# Substitutions in a minibinder against a Bacteroidota addiction module antitoxin

The target was an addiction module antitoxin from Bacteroidota.

Target sequence: MMNEDDESQEFLYTIIPTSIYKKELKKYKKQPKKFDKIEKIVQILMEKGSEGIPFDRYPHLLTGNYKGCMECHIEPDLLLIWKQYEEEKLIILNRVGTHSELFN

Starting binder sequence: MSKEEVEELEKLIDAFQNMLLENPNGKATREELNAWVEKAKEALKKFTPKSKAFAIKVLADLMAMYVSPKIVKEEKEELQQ

Modelled complex:
Amino acid sequence: MMNEDDESQEFLYTIIPTSIYKKELKKYKKQPKKFDKIEKIVQILMEKGSEGIPFDRYPHLLTGNYKGCMECHIEPDLLLIWKQYEEEKLIILNRVGTHSELFN
Amino acid sequence: MSKEEVEELEKLIDAFQNMLLENPNGKATREELNAWVEKAKEALKKFTPKSKAFAIKVLADLMAMYVSPKIVKEEKEELQQ
Repeated sequence: MMNEDDESQEFLYTIIPTSIYKKELKKYKKQPKKFDKIEKIVQILMEKGSEGIPFDRYPHLLTGNYKGCMECHIEPDLLLIWKQYEEEKLIILNRVGTHSELFN
Repeated sequence: MSKEEVEELEKLIDAFQNMLLENPNGKATREELNAWVEKAKEALKKFTPKSKAFAIKVLADLMAMYVSPKIVKEEKEELQQ
């Protein structure tokens, strides 16, 4: 192990990012603070699922076209939308972006 | 689901969304959607019955984000055949 001080985290959930999510994430490559925040939340989802998301990120269920999806606030106007299939331990990462981009 | 089934499901999800991204209005024609459903039906033949049922649920949920409820119902029924 290259880093003896780090222990492997168990990943409780399998993550499948969608092509639209990947395209939207690419826009943040040049914004390293936002990119890092997104990846840290995705790491929590991988390790713990939706229940691991801190309350101050306002995780909640959506309605409408996103019925059954969860959303949280990475920043006040930077949102992540995913869907969790608990029995199968699978998470689909659907969208990442501003409120206007995701809900127009 | 096996690793192979997860990888195949990911490919189907990517194909659906790439179909949307290749259209300038972000929507697939009904002909494009039907072609994707036929490819999905073929891929799902190698899934176990339980994994196939779950994959169909995921694919229907994906469609519901972009396609009307009537069309989702029709294509979900086709996937189940």

All structures and changes in binding described here were predicted by computation, not measured.

1. The first variant, p.Lys57Arg, changed a lysine in binder helix 3 that lay against target Tyr85. Predicted binding was about the same, so the starting design remained the parent, the best design so far. Arginine kept the Tyr85 contact and added a salt bridge to target Glu88, which may have been too exposed to water to count for much.

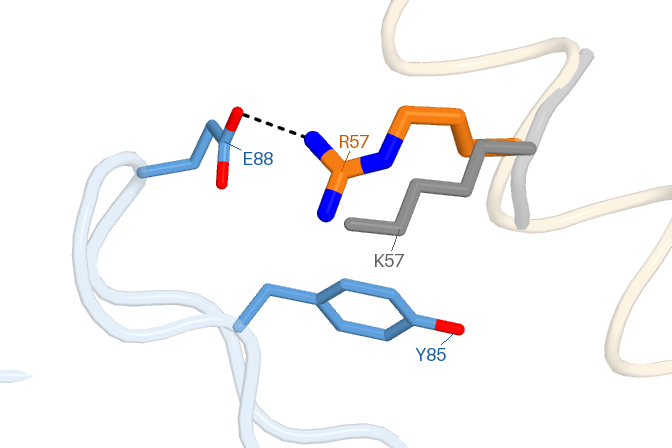
The p.Lys57Arg site is shown with the old side chain in gray, the new one in orange, and target Tyr85 and Glu88 in blue. Throughout, dashed lines are the polar contacts of just the one model drawn; the text counts only contacts that most of the models share.

2. In p.Ala64Lys, lysine replaced a helix 3 alanine that only grazed target Asn65. There was no clear predicted gain or loss. The much longer side chain still just brushed Asn65, suggesting a rim position with spare room and little to grip.

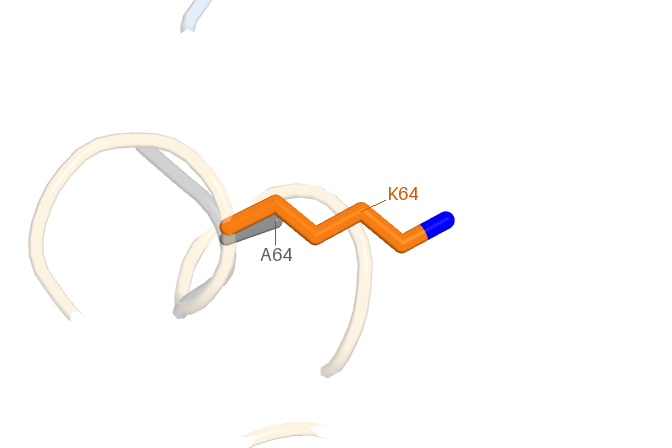
The p.Ala64Lys site is shown, with no target residue near enough to draw.

3. Binder Leu21, in helix 1, rested on target Ile20 and Lys23 before p.Leu21Ile. The prediction hardly moved, and leucine was retained. Isoleucine touched Ile20 but not Lys23, so packing against that lysine probably contributed little.

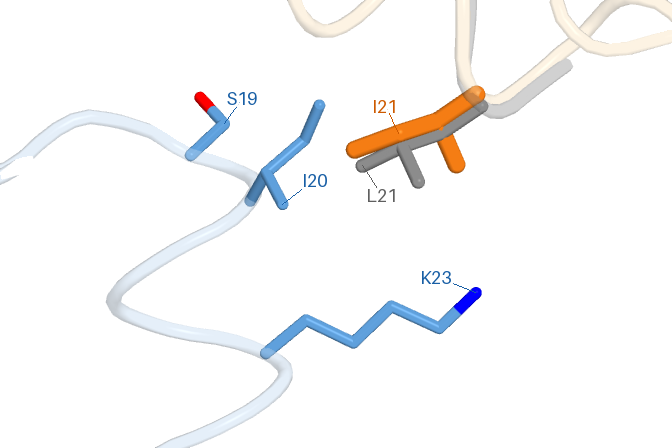
Target Ser19, Ile20 and Lys23 are drawn around p.Leu21Ile.

4. The pair p.Asp14Tyr/p.Phe54Asn altered two binder helices. In helix 1, Asp14 had hydrogen-bonded to target Ser19 and formed a salt bridge with Lys22; in helix 3, Phe54 had nestled against target Tyr85, Glu88 and Leu90. The result was a large predicted loss. Binder Tyr14 merely touched Ser19, and Asn54 reached only Glu88. New contacts elsewhere, including a salt bridge from binder Lys57 to target Glu88, did not compensate. Removing an aromatic ring from a largely hydrophobic patch was a plausible cause, but the two substitutions could not be separated.

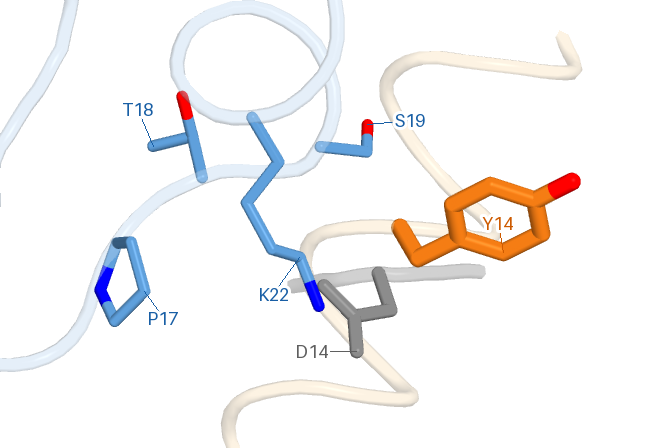
The p.Asp14Tyr substitution appears with target Pro17, Thr18, Ser19 and Lys22.

5. With p.Met65Lys, a charge was placed in helix 3 where methionine had lain against target Tyr66 and Asn94. A predicted loss followed. Lysine hydrogen-bonded to Asn94 but gave up the packing on the tyrosine. Binder Leu21 and the binder's own Tyr66 also left target Ile20, although helix 1 gained other contacts. The site appeared to prefer nonpolar surface to a charged group that is costly to remove from water.

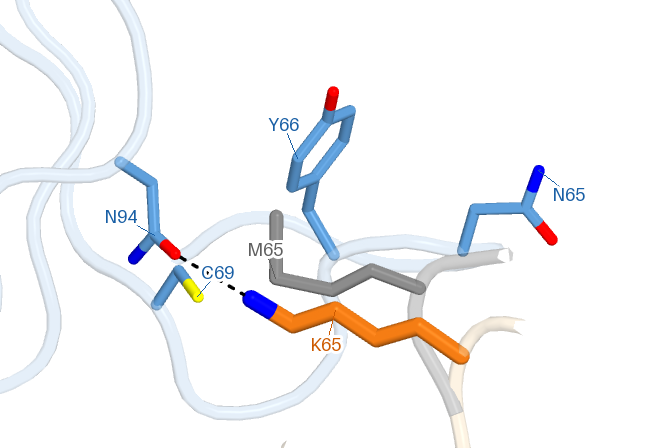
Target Asn65, Tyr66, Cys69 and Asn94 are shown beside p.Met65Lys.

6. The substitution p.Arg30Lys fell in binder helix 2, where arginine made no lasting contact with the target. Predicted binding was essentially unchanged. Lysine made none either, consistent with an exchange of like charges away from the interface.

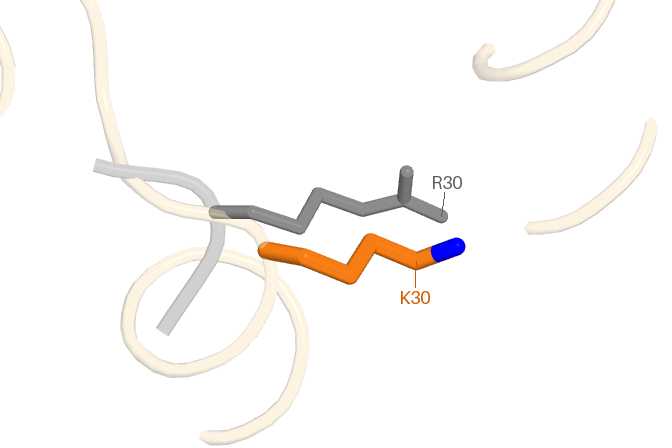
The p.Arg30Lys site appears alone, as no target residue lies close enough.

7. Variant p.Leu21Asp put an acid in place of the binder leucine that touched target Ile20 and Lys23. It came out about level with the parent in predicted binding. Aspartate traded that packing for a salt bridge to Lys23, while binder Val6 and Leu9 picked up target Thr14 and Ile16, and binder Tyr66 left Ile20. These changes may have roughly cancelled.

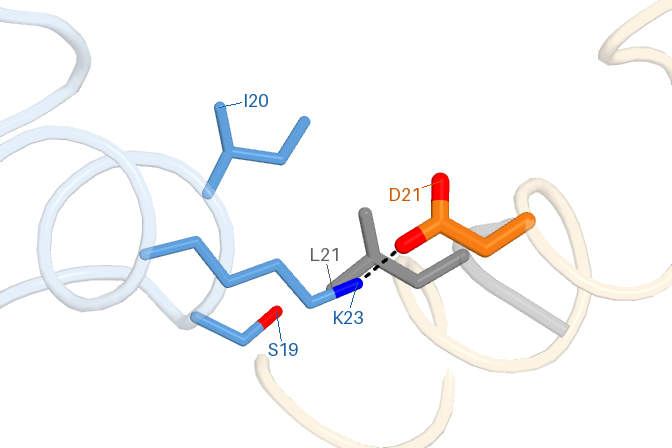
This view shows p.Leu21Asp with target Ser19, Ile20 and Lys23.

8. In p.Gln17Lys, the residue replaced was a helix 1 glutamine that packed against target Thr18 and Ile20 and hydrogen-bonded to Thr18 and to the backbone of Ser19 and Ile20. The predicted loss was large. The binder could not be placed reliably, leaving no new contacts to interpret. A lysine side chain cannot accept hydrogen bonds from backbone NH groups as an amide can, which may have undone this attachment point.

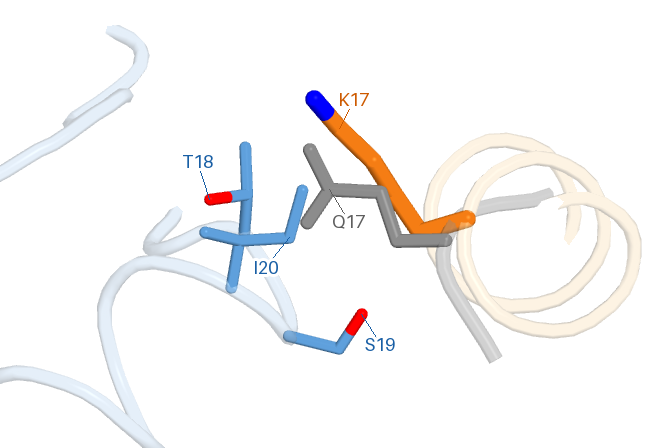
Target Thr18, Ser19 and Ile20 are drawn at the p.Gln17Lys site.

9. Binder Val58, in helix 3, sat against target Tyr85 and Ile92, and p.Val58Met lengthened it. This gave a predicted loss. Methionine touched the same residues, so the contacts did not explain the result. A compact, rigid side chain may simply have fitted better than a long, flexible one.

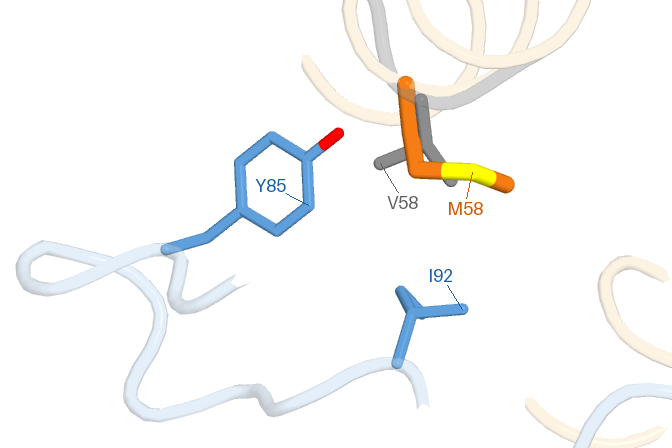
The p.Val58Met substitution is shown with target Tyr85 and Ile92.

10. The variant p.Ala64Pro returned to the binder alanine that skimmed target Asn65. It registered a predicted loss against the parent. Proline held no steady contact, and among other shifts, binder Met65 left target Asn94 and binder Gln17 lost its hydrogen bond to target Thr18. Since lysine had been tolerated here, the likely cause was distortion of helix 3 by proline, which lacks the backbone NH that a helix uses.

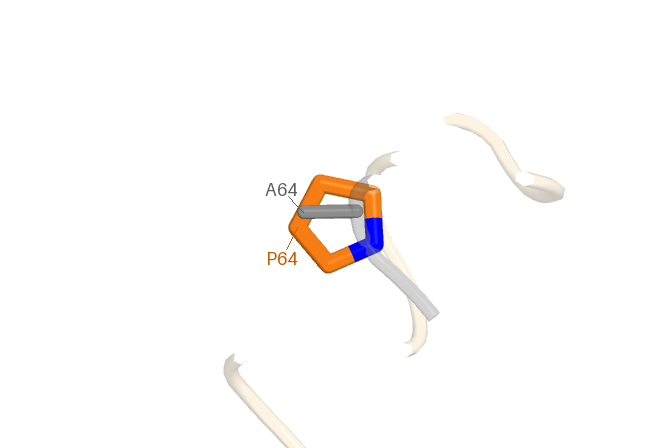
The p.Ala64Pro site is drawn without target residues, none being close enough.

11. Both parts of p.Asp14Glu/p.Leu20Met lay in binder helix 1, where Asp14 had bonded to target Ser19 and Lys22, and Leu20 had no persistent partner. Together they made no appreciable difference to predicted binding. Binder Glu14 only leaned on Ser19, and Met20 found no partner, while Gln17 exchanged a hydrogen bond to target Thr18 for one to Ser19. The salt bridge to Lys22 therefore seemed dispensable.

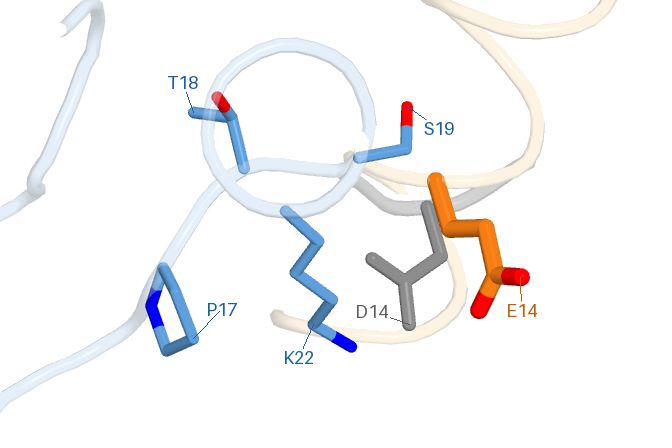
Target Pro17, Thr18, Ser19 and Lys22 accompany p.Asp14Glu.

12. In helix 1, p.Ile13Arg replaced an isoleucine that rested on target Thr18. A large predicted loss resulted. No dependable arrangement of the complex emerged, so the reason remained a guess: a long, charged side chain probably could not be accommodated where a small hydrophobic one had met the target.

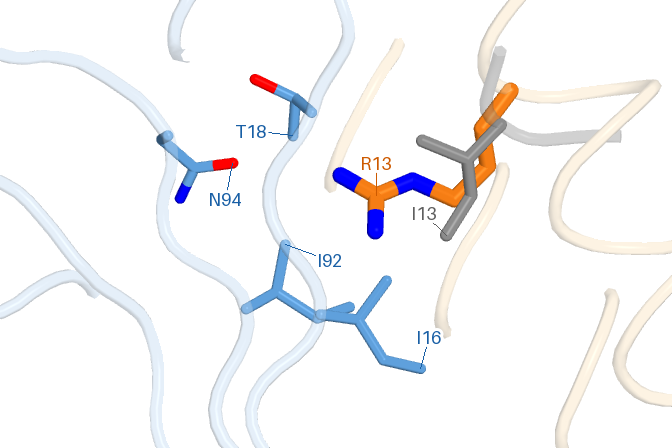
The p.Ile13Arg site is shown among target Ile16, Thr18, Ile92 and Asn94.

13. Before p.Asp61Pro, the aspartate in binder helix 3 formed a salt bridge with target Lys83 and a hydrogen bond with Tyr85. This variant showed a large predicted loss, and its position on the target was uncertain. Proline could make neither polar interaction and probably also disturbed the helix, as suspected at position 64.

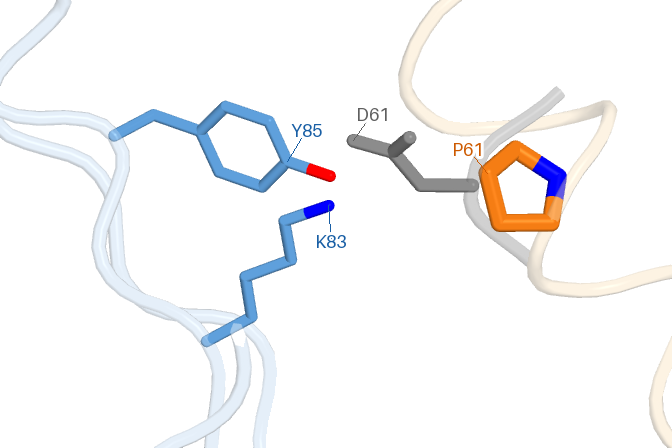
Target Lys83 and Tyr85 are drawn next to p.Asp61Pro.

14. With p.Gln17Tyr, an aromatic ring replaced the binder amide that bonded to target Thr18 and the backbone of Ser19 and Ile20. The outcome was a predicted loss. Tyrosine still packed against Thr18 and Ile20 but made none of those hydrogen bonds, and binder Met65 and Tyr66 slipped off target Asn94 and Ile20, respectively. Bulk apparently could not stand in for a well-placed amide.

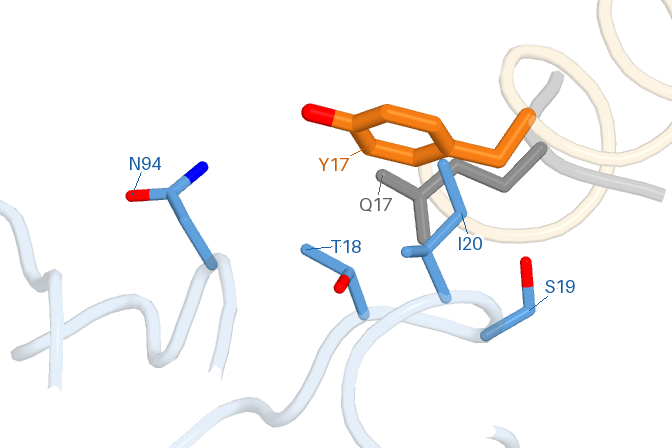
This close-up shows p.Gln17Tyr with target Thr18, Ser19, Ile20 and Asn94.

15. The substitution p.Asp61Tyr exchanged the binder aspartate that paired with target Lys83 and Tyr85. Predicted binding held roughly steady, and the starting design was still the parent. Tyrosine lay against target Cys69 and Lys83 and hydrogen-bonded to the backbone of Lys67. The salt bridge was evidently replaceable, perhaps because the ring supplied other interactions.

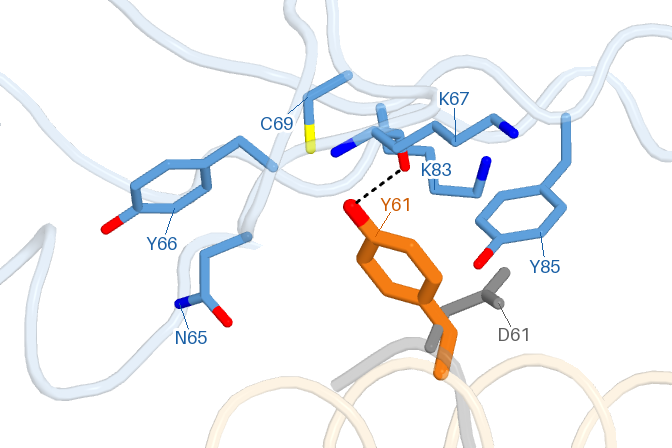
Target Asn65, Tyr66, Lys67, Cys69, Lys83 and Tyr85 surround p.Asp61Tyr.

16. In p.Met65Ile, a branched side chain replaced the binder methionine that touched target Tyr66 and Asn94. It brought a predicted gain, and this variant became the parent. Isoleucine kept the same partners, while binder Gln17 packed against target Ser19 instead of bonding to its backbone. The contacts offered no clear explanation. Isoleucine may have preserved the nonpolar packing that lysine had lost, with less flexibility to give up than methionine.

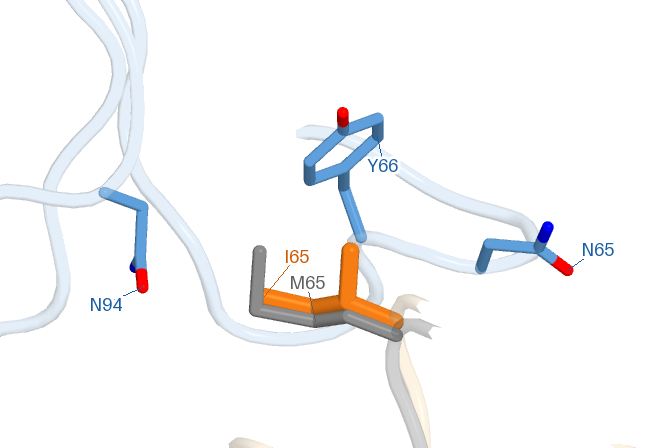
The p.Met65Ile substitution appears beside target Asn65, Tyr66 and Asn94.

17. The pair p.Val6Glu/p.Asp61Ile was made on the Ile65 parent. Binder Val6, in helix 1, had only glanced off target Ile16, whereas Asp61 had bonded to target Lys83 and Tyr85. The predicted loss was large, and neither substitution was kept. The binder docked differently, with Glu6 making no steady contact and Ile61 lying against target Tyr85, Glu88, Leu90 and Ile92. Isoleucine may have drawn helix 3 out of place toward the patch previously held by binder Phe54 and Val58, but a contribution from Glu6 could not be excluded.

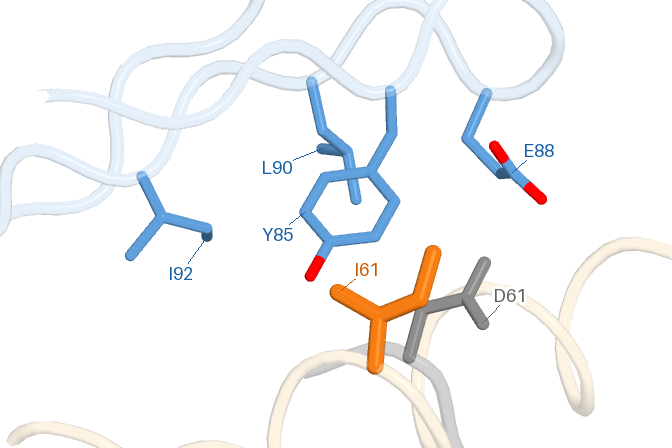
With the old binder laid onto the new pose, p.Asp61Ile is shown with target Tyr85, Glu88, Leu90 and Ile92.

18. Variant p.Asp14Asn neutralized the binder aspartate that hydrogen-bonded to target Ser19 and paired with Lys22. A predicted gain made it the new parent, carrying both Asn14 and Ile65. Asparagine gave up the salt bridge, kept the hydrogen bond to Ser19 and added one to that residue's backbone. A short amide, able both to donate and to accept hydrogen bonds, probably suited this spot better than an acid.

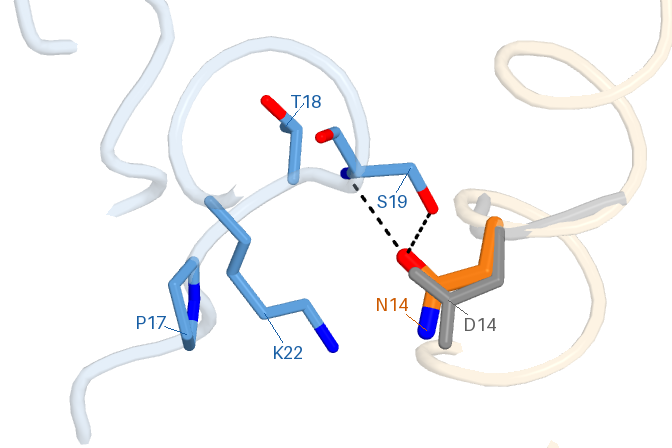
Target Pro17, Thr18, Ser19 and Lys22 are drawn around p.Asp14Asn.

19. The pair p.Ile13Val/p.Gln17Asn shortened two side chains a turn apart in binder helix 1. In the model of this parent, Ile13 touched target Ile16, and Gln17 hydrogen-bonded to target Thr18 and the backbone of Ser19 and Ile20. The combination yielded a predicted gain and was kept. Binder Val13 now rested on Thr18, while Asn17 retained the hydrogen bonds and packed against Ser19 as well as Thr18 and Ile20. Shorter side chains of the same chemistry may have seated the helix more snugly, though neither could be credited alone.

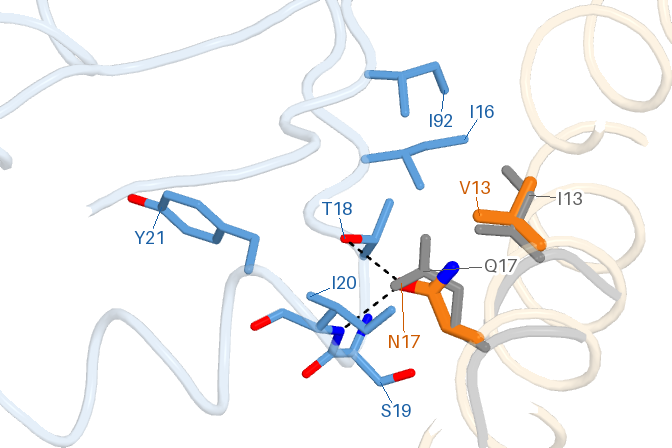
Both p.Ile13Val and p.Gln17Asn are shown with target Ile16, Thr18, Ser19, Ile20, Tyr21 and Ile92.

The best design overall was p.Ile13Val/p.Asp14Asn/p.Gln17Asn/p.Met65Ile. It showed a large predicted gain over the starting design, and its interface was modelled with confidence.

Final binder sequence: MSKEEVEELEKLVNAFNNMLLENPNGKATREELNAWVEKAKEALKKFTPKSKAFAIKVLADLMAIYVSPKIVKEEKEELQQ

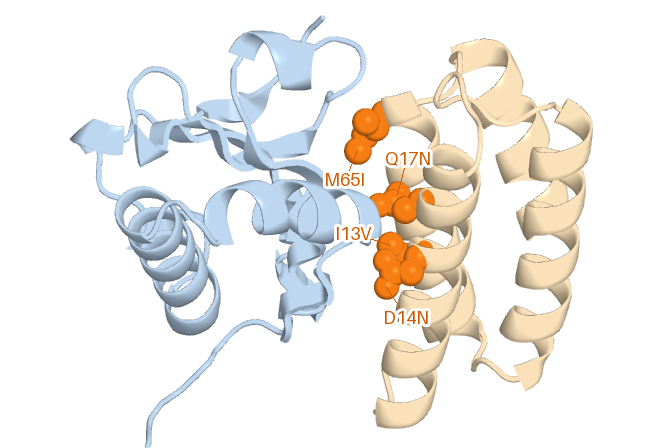
The whole final complex is shown with the target in pale blue, the binder in pale orange, and side chains that differ from the start as orange spheres.

The predictions favored a binder that held the target with helices 1 and 3. On helix 1, they favored neutral amides facing target Thr18, Ser19 and Ile20: binder Asn17 bonded to Thr18 and the adjoining backbone, and Asn14 to the backbone of Ser19. A small hydrophobic residue suited binder position 13. Around these, binder Glu10 lay against target Ile16, binder Asn18 bonded to target Ser19, and binder Leu20, Leu21 and Tyr66 covered target Ile20.

On helix 3, the favored surface was mostly nonpolar. Compact, branched residues did best at binder position 58, against target Tyr85 and Ile92, and at position 65, against target Tyr66 and Asn94. Binder Phe54 covered target Tyr85, Glu88 and Leu90, although it was never changed alone. Binder position 61, beside target Lys83, accepted aspartate or tyrosine, each of which made a hydrogen bond.

The predictions disfavored arginine at binder position 13, lysine or tyrosine at 17, methionine at 58, lysine at 65 and proline within helix 3, along with the pairs p.Asp14Tyr/p.Phe54Asn and p.Val6Glu/p.Asp61Ile. New salt bridges from positions 21 and 57 brought no clear benefit. The predicted gains came instead from modest changes toward short amides and branched hydrophobic side chains at positions already facing the target.